Mutating a minibinder against an HlyB-like chemotaxis receptor domain

The target is the chemotaxis methyl-accepting receptor HlyB-like 4HB MCP domain-containing protein from unclassified Planctomycetota, possibly just one domain of it.

Target sequence: MSVNEQQRYKIYYKEDEIMAVCKDDINNLKTKLMDARTALVAMLGESDLTKQKECSAKVKSITEETLALFPKWIENAKGTNVEAKLKDLKDAWDIFRNTRDNEVIPNFFAGKVAEAKAVGGGIQKERFAKMSSAVDELLTMT

Starting binder sequence: SFFEKLSLEELKEARKILEKGHAKAQKFYQEGYDPDIDYSEIALNFYLLIEEVDDLIAKKEAQ

Predicted complex (target, then binder):
């Protein structure tokens, strides 16, 4: 095998590895989005403080996992049509999670339950639906 | 902070006191008990202290 063939082989496999965002990765993202949303909704319906905090701790934990994974997914999608879609999804998710973490959750624990529910069931529900659609599109692309 | 110097048992007792304060502030917010007092801000402050105490409890329990 010539040096040029070895270099082409190395570039080829490296590009495949970089472009390897698979359906399992997108399903993992889908599960994290759904599980965090489920935990938040459970928090809003819970009356016991300790159980409420268990729900919000789950939201935080899943969010930390998702924050760690997104850069890896975007890097692995570099140079593909999936990259732009993942970047757009990350931007939408940042708006969604920042509203959740800086408005909905603090208002809930401040006792502003009606306000927290109005945001969670209003603009946040719309944002989640858009993200869910983007995830479904990504599943067709992978 | 003050809580960092407490033992695990003392942290758990502090947590119980903070929970009562949080619950009372939320109740007063819902009732509008004194319209000149921002009870939601008080409740939020209790919640943030509970978060700090719970983090310290978790840290000591992991040792």
């Amino acid at each position: 095998m010539s040096v040029n063939e070895q270099q082409r082989y190395k570039i080829y496999y490296k590009e495949d590895e970089i472009m390897a965002v698979c359906k399992d990765d997108i399903n993992n993202l889908k599960t994290k989005l759904m599980d965090a949303r489920t935990a938040l909704v459970a928090m809003l319906g819970e009356s016991d403080l300790t159980k409420q905090k268990e729900c919000s701790a789950k939201v935080k934990s899943i969010t930390e996992e998702t924050l760690a994974l997104f850069p890896k997914w975007i890097e692995n999608a570099k140079g593909t049509n999936v990259e732009a879609k993942l970047k757009d999804l990350k931007d939408a998710w940042d708006i969604f999670r920042n509203t959740r973490d800086n408005e909905v959750i603090p208002n809930f624990f401040a006792g502003k339950v009606a306000e927290a529910k109005a945001v969670g069931g209003g603009i946040q529900k719309e944002r989640f639906a858009k993200m869910s659609s983007a995830v479904d599109e990504l599943l067709t692309m992978t | 902070s003050f809580f960092e110097k407490l033992s695990l048992e003392e942290l758990k007792e502090a947590r119980k006191i903070l929970e009562k304060g949080h619950a009372k502030a939320q109740k007063f917010y819902q009732e509008g008990y004194d319209p000149d007092i921002d009870y939601s801000e008080i409740a939020l402050n209790f919640y943030l202290l509970i978060e700090e105490v719970d983090d310290l409890i978790a840290k000591k329990e992991a040792q």

Every structure and every effect on binding described here is predicted by computation, and none is measured.

1. The binder's A62, near the end of helix 2, has no lasting contact with the target. What does A62→S do? Prediction: Modelled affinity is essentially unchanged, and the starting sequence remains the working design. Serine makes no stable contact either, so the added hydroxyl probably has no partner to find.

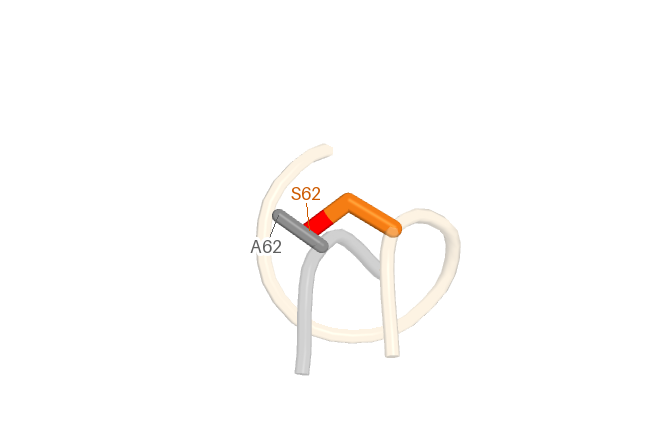
A62→S, with no target residue near enough to draw; in all close-ups the old side chain is gray, the new one orange and target residues blue. Dashes in these pictures mark polar contacts in a single prediction; the description keeps to bonds found in a majority of the models.

2. In binder helix 1, E19 rests against the target's L49. How does E19→D fare? Prediction: The modelled interaction gets weaker, and E19 stays. Aspartate only grazes L49, and the binder's R15 loses its hydrogen bond to target T50. The charge is the same but the side chain is a carbon shorter, which suggests that reach matters here.

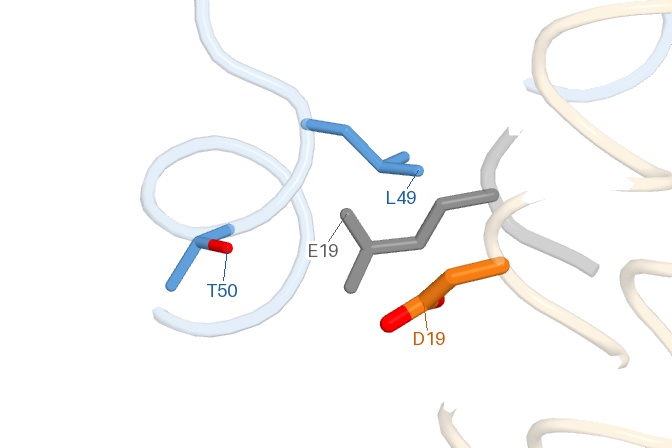
E19→D beside target residues L49 and T50.

3. D54, in binder helix 2, lies against the target's K53 and forms a salt bridge with it. What follows from D54→N? Prediction: Predicted affinity is much lower, and the mutation is dropped. The variant cannot be placed reliably on the target. Asparagine is about the size of aspartate but neutral, so the likely cause is the lost attraction to the lysine.

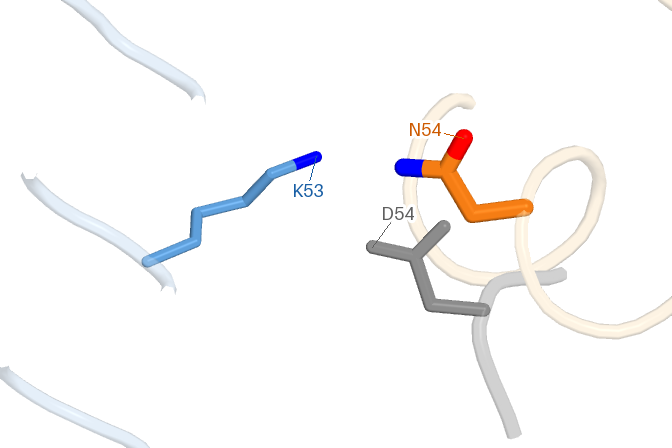
D54→N with the target's K53.

4. The ring of binder Y47, in helix 2, touches target K53 and F109. What happens with Y47→H? Prediction: The modelled interaction gets weaker, so tyrosine stays. The variant's position is too uncertain to assign contacts. Histidine's smaller, more polar ring is probably a poorer partner for a phenyl ring and the hydrocarbon stem of a lysine.

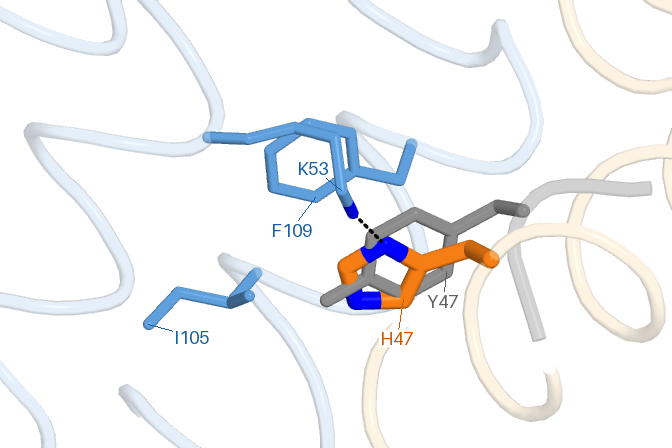
Y47→H among target residues K53, I105 and F109.

5. Binder H22, in helix 1, hydrogen-bonds to the backbone of target F109, while S40, in helix 2, sits against target A110 and K112. What do H22→Y and S40→L do together? Prediction: Predicted affinity is far lower, and neither is kept. No dependable binding arrangement emerges. Tyrosine may be too long to reproduce the histidine's bond, and leucine may crowd a spot that suits serine, but the two effects cannot be separated.

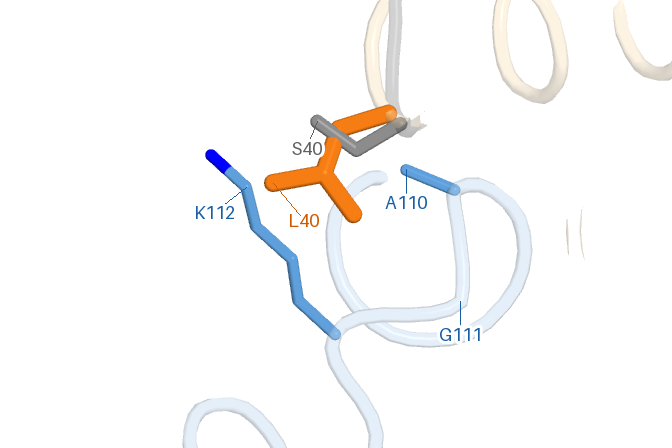
S40→L near target A110, G111 and K112, with the variant laid onto the earlier design's pose.

6. Y29, in binder helix 1, lies over the target's loop residues G111 and K112. What is the effect of Y29→R? Prediction: The modelled interaction gets much weaker, and the working design keeps Y29. Where the variant sits is unclear. A broad ring can cover the exposed backbone at a glycine, whereas a flexible arginine probably does so less well and brings positive charge toward K112.

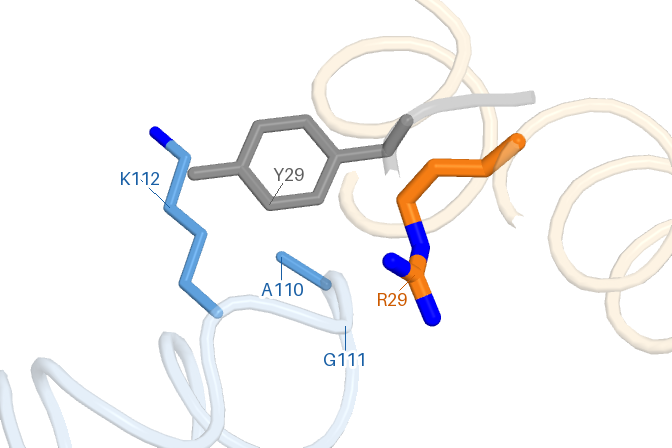
Y29→R next to target A110, G111 and K112.

7. Binder E19 touches target L49, and binder I50, in helix 2, touches target K53. How does the pair E19→N and I50→P turn out? Prediction: Computed affinity is much lower, and both are discarded. The model settles on no trustworthy complex. Proline lacks the backbone NH that a helix needs and could distort helix 2, while asparagine shares aspartate's short reach. Either or both may be responsible.

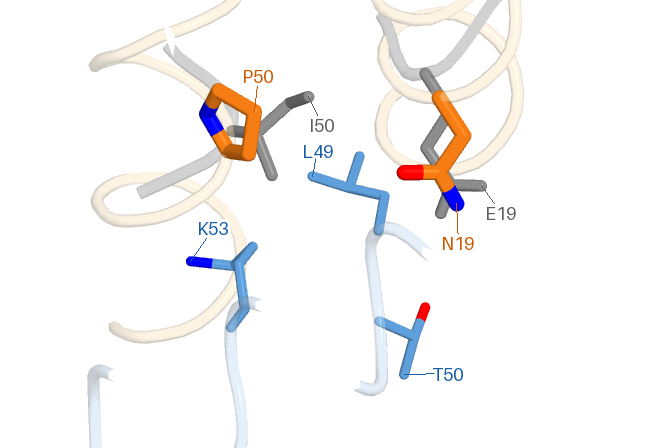
E19→N and I50→P near target L49, T50 and K53, with the variant superposed on the earlier design's pose.

8. Q26, in binder helix 1, hydrogen-bonds to the backbone of target F109 and leans on target G111. What comes of Q26→E? Prediction: The modelled interaction is far weaker, so Q26 stays. The variant has no well-defined position on the target. Glutamate keeps the shape but cannot donate a hydrogen bond, and it probably puts a negative charge near the backbone carbonyls at the end of a target helix, an unfavorable setting for an acid.

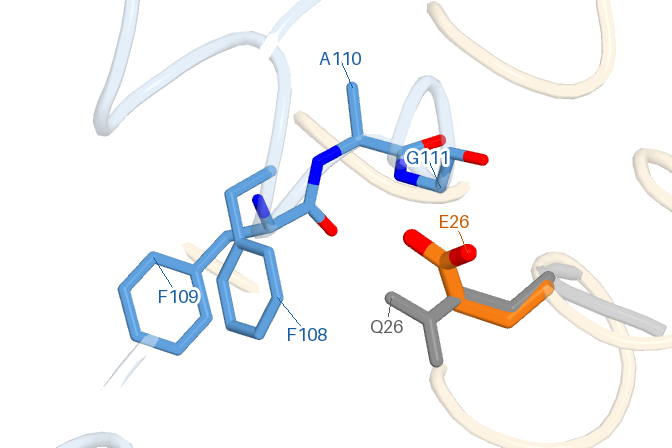
Q26→E beside target F108, F109, A110 and G111.

9. L44, in binder helix 2, meets the target's P106 and A110. What does L44→Y bring? Prediction: Predicted affinity is higher, and this variant becomes the working design. Tyrosine keeps those contacts and also reaches target F109. Elsewhere, binder Y29 gains a hydrogen bond to target E115, while binder Q26 loses its bond to the F109 backbone. The larger ring probably covers this nonpolar patch more fully than leucine does.

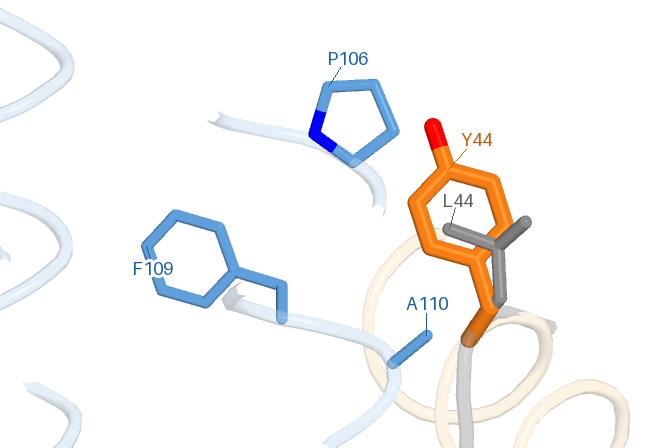
L44→Y with target P106, F109 and A110.

10. R15, in binder helix 1, hydrogen-bonds to target T50. What happens when R15→M is made in the working design, which now carries Y44? Prediction: The modelled interaction gets much weaker, and arginine is retained. Methionine cannot replace the bond to T50 and only brushes target K53. Binder Q26 regains its bond to the F109 backbone, but binder Y47 and D54 no longer nestle against K53, and binder E51 loses its salt bridge to it. R15 may therefore help hold this whole end of the interface in position.

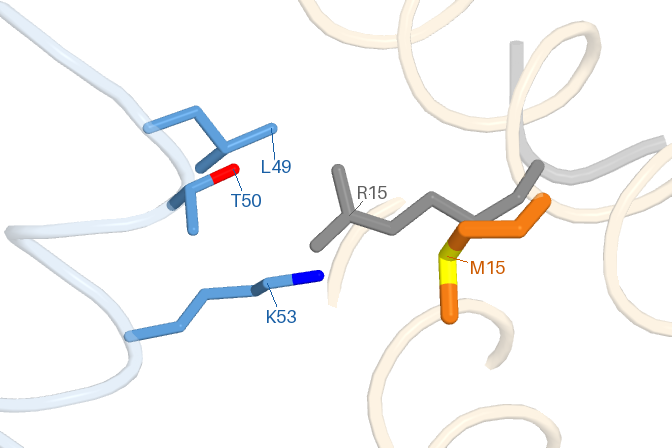
R15→M near target L49, T50 and K53.

11. Binder N45 follows Y44 in helix 2 and makes no consistent contact with the target. What is the result of N45→F? Prediction: Predicted affinity is about the same, and the working design keeps N45. Phenylalanine does not engage the target either. Adjacent residues in a helix point about 100 degrees apart, so this ring presumably faces away from the patch that Y44 covers.

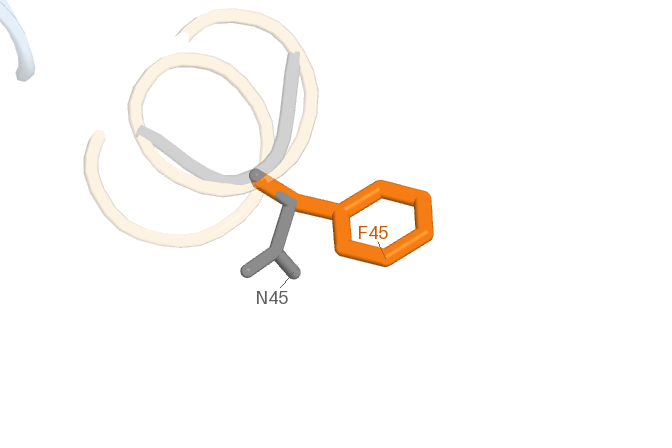
N45→F, with no target residue close enough to be shown.

12. Back at binder R15, the hydrogen-bond partner of target T50, what does R15→K do? Prediction: Computed affinity is lower, so R15 stays. Lysine finds no lasting partner, and binder D54 loses its close fit against target K53. The penalty is smaller than with methionine, but positive charge alone appears insufficient. Arginine's longer reach and broad hydrogen-bonding tip probably make the difference.

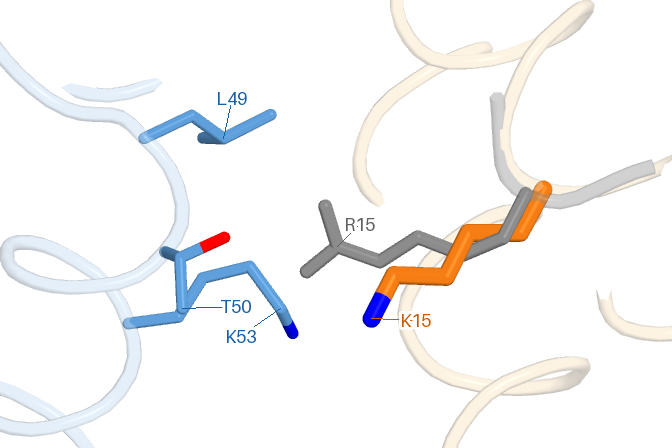
R15→K alongside target L49, T50 and K53.

13. A43, in binder helix 2, sits against the target's A110. How does A43→R fare? Prediction: The modelled interaction gets far weaker, and the mutation is set aside. No reliable docking is found. Contact between two alanines implies that the helices approach closely, which likely leaves too little room for a long, charged side chain.

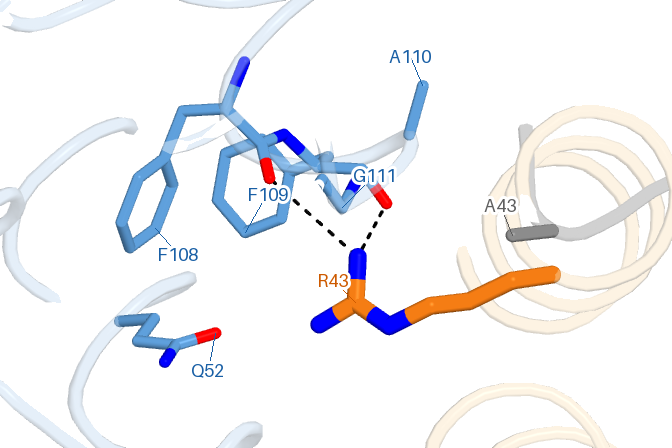
A43→R among target Q52, F108, F109, A110 and G111.

14. Binder Y29 covers target G111 and K112 and hydrogen-bonds to target E115, while binder Y47 contacts target K53 and F109. What follows from Y29→E with Y47→D? Prediction: Predicted affinity is much lower, and both tyrosines stay. The variant's placement is uncertain. Each acid could in principle pair with a target lysine, but both mutations remove a ring, and E29 might repel E115. Lost aromatic contact is a plausible cause, though neither mutation can be singled out.

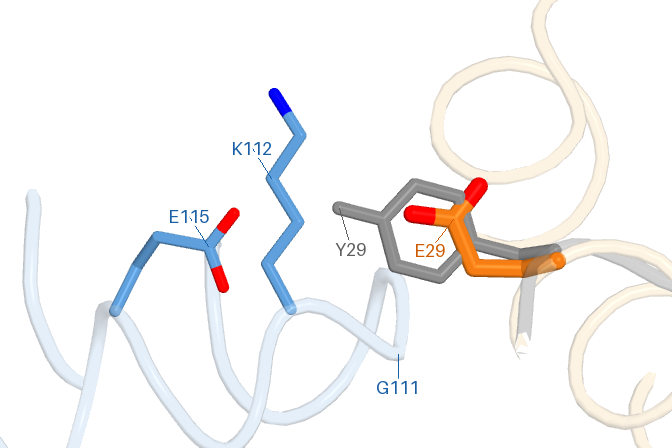
Y29→E near target G111, K112 and E115, with the variant overlaid on the earlier design's pose.

15. Binder E19 still lies against target L49. What is the effect of E19→Q? Prediction: The modelled interaction hardly changes, and the working design keeps E19. Glutamine maintains the L49 contact. Since it has glutamate's length without its charge, while aspartate has the charge without the length, this position seems to depend mainly on reaching the leucine.

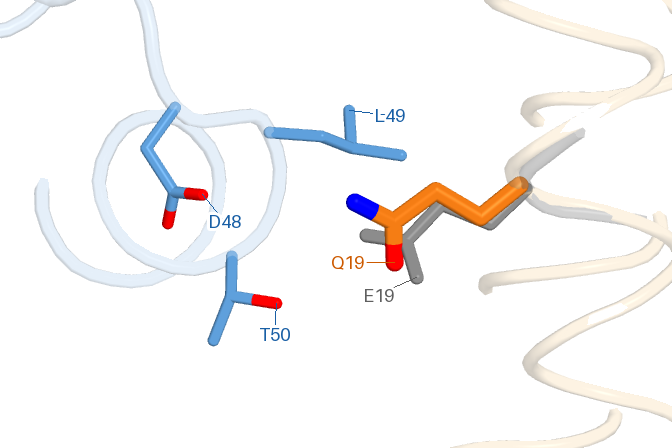
E19→Q with target D48, L49 and T50.

16. Binder Y47 rests on target K53 and F109. What comes of Y47→F? Prediction: The modelled interaction gets stronger, and F47 joins Y44 in the working design. Phenylalanine touches the same residues, so the contacts alone do not explain the gain. One possibility is that tyrosine's hydroxyl is costly to shield from water and has no target partner to compensate.

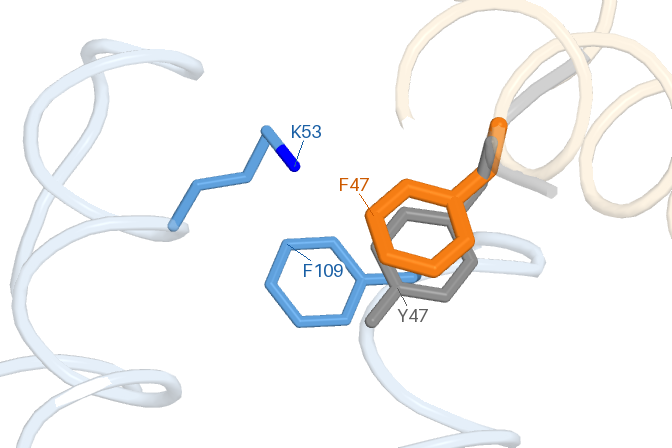
Y47→F beside target K53 and F109.

17. With binder F47 now against target K53 and F109, what does F47→M do? Prediction: Predicted affinity is far lower, so phenylalanine stays. The model cannot position this variant with any certainty. Methionine is nonpolar too, but slim and flexible. Together with the histidine and tyrosine results, this suggests that the site favors a flat, rigid, nonpolar ring.

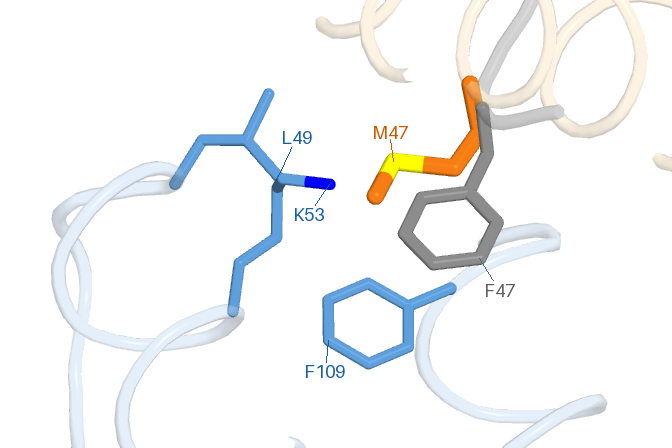
F47→M near target L49, K53 and F109.

18. Binder Y33, in the loop between the helices, has no stable target contact, and binder Y44 covers target P106, F109 and A110. How do Y33→K and Y44→W fare together? Prediction: Predicted affinity is higher, and both mutations enter the working design. K33 stays clear of the target, while W44 touches the same residues as the tyrosine. Binder Y29 now also lies against target E115, and binder S40 trades its nonpolar contact with target A110 for a hydrogen bond to that residue's backbone. Tryptophan's broader ring is a plausible contributor, but neither mutation is tested alone.

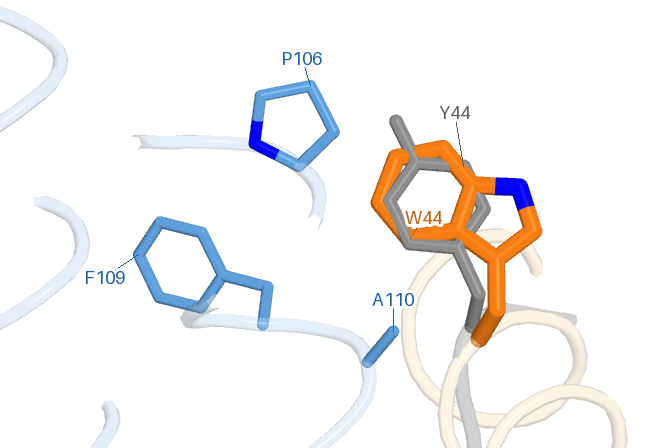
Y44→W with target P106, F109 and A110.

The best design overall is this last variant, which differs from the start by Y33→K, L44→W and Y47→F. Its predicted affinity is much higher than the starting binder's, and its interface is modelled with confidence.

Final binder sequence: SFFEKLSLEELKEARKILEKGHAKAQKFYQEGKDPDIDYSEIAWNFFLLIEEVDDLIAKKEAQ

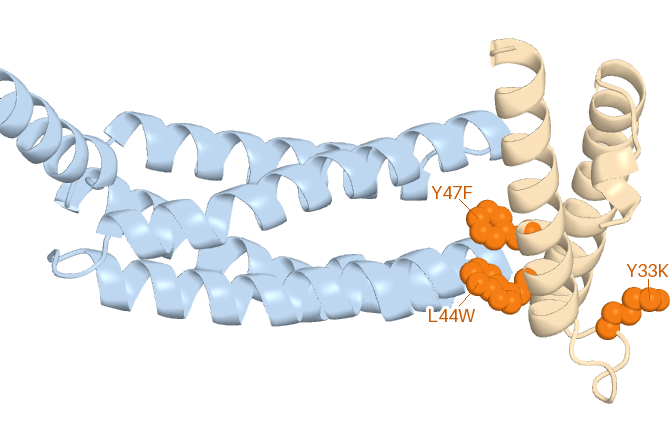
The whole final complex, with the target pale blue, the binder pale orange and the side chains that differ from the start as orange spheres.

What does this target want from a binder? The predictions favor aromatic rings over its nonpolar patch of P106, F109 and A110. At binder position 44, tyrosine outperforms leucine, and tryptophan appears in the best design, albeit together with K33. At position 47, between target F109 and K53, phenylalanine leads the residues tried. Close by, the small binder residues A43 and S40 fit against target A110.

Along the target's F109 to E115 stretch, the predictions favor keeping the binder's Y29 ring and a neutral Q26. Binder H22 and Q30 hydrogen-bond to the target backbone at F109 and G111, though neither is tested on its own.

At the other end, the favored binder has arginine at 15 for target T50, and a side chain as long as glutamate or glutamine at 19 for target L49. The charge on E19 seems dispensable and lies near the like charge of target D48 in the final model. Binder I50 touches target L49 and K53, while binder E51 and D54 form salt bridges with K53.

The predictions argue against neutralizing D54, replacing R15 with lysine or methionine, shortening residue 19, putting an acid at 26 or a long charged residue at 43, and giving up the rings at 29 and 47. Proline within helix 2 is suspect on chemical grounds, although it is tried only in a pair. The mutations at binder positions 45 and 62, away from the target, make little predicted difference.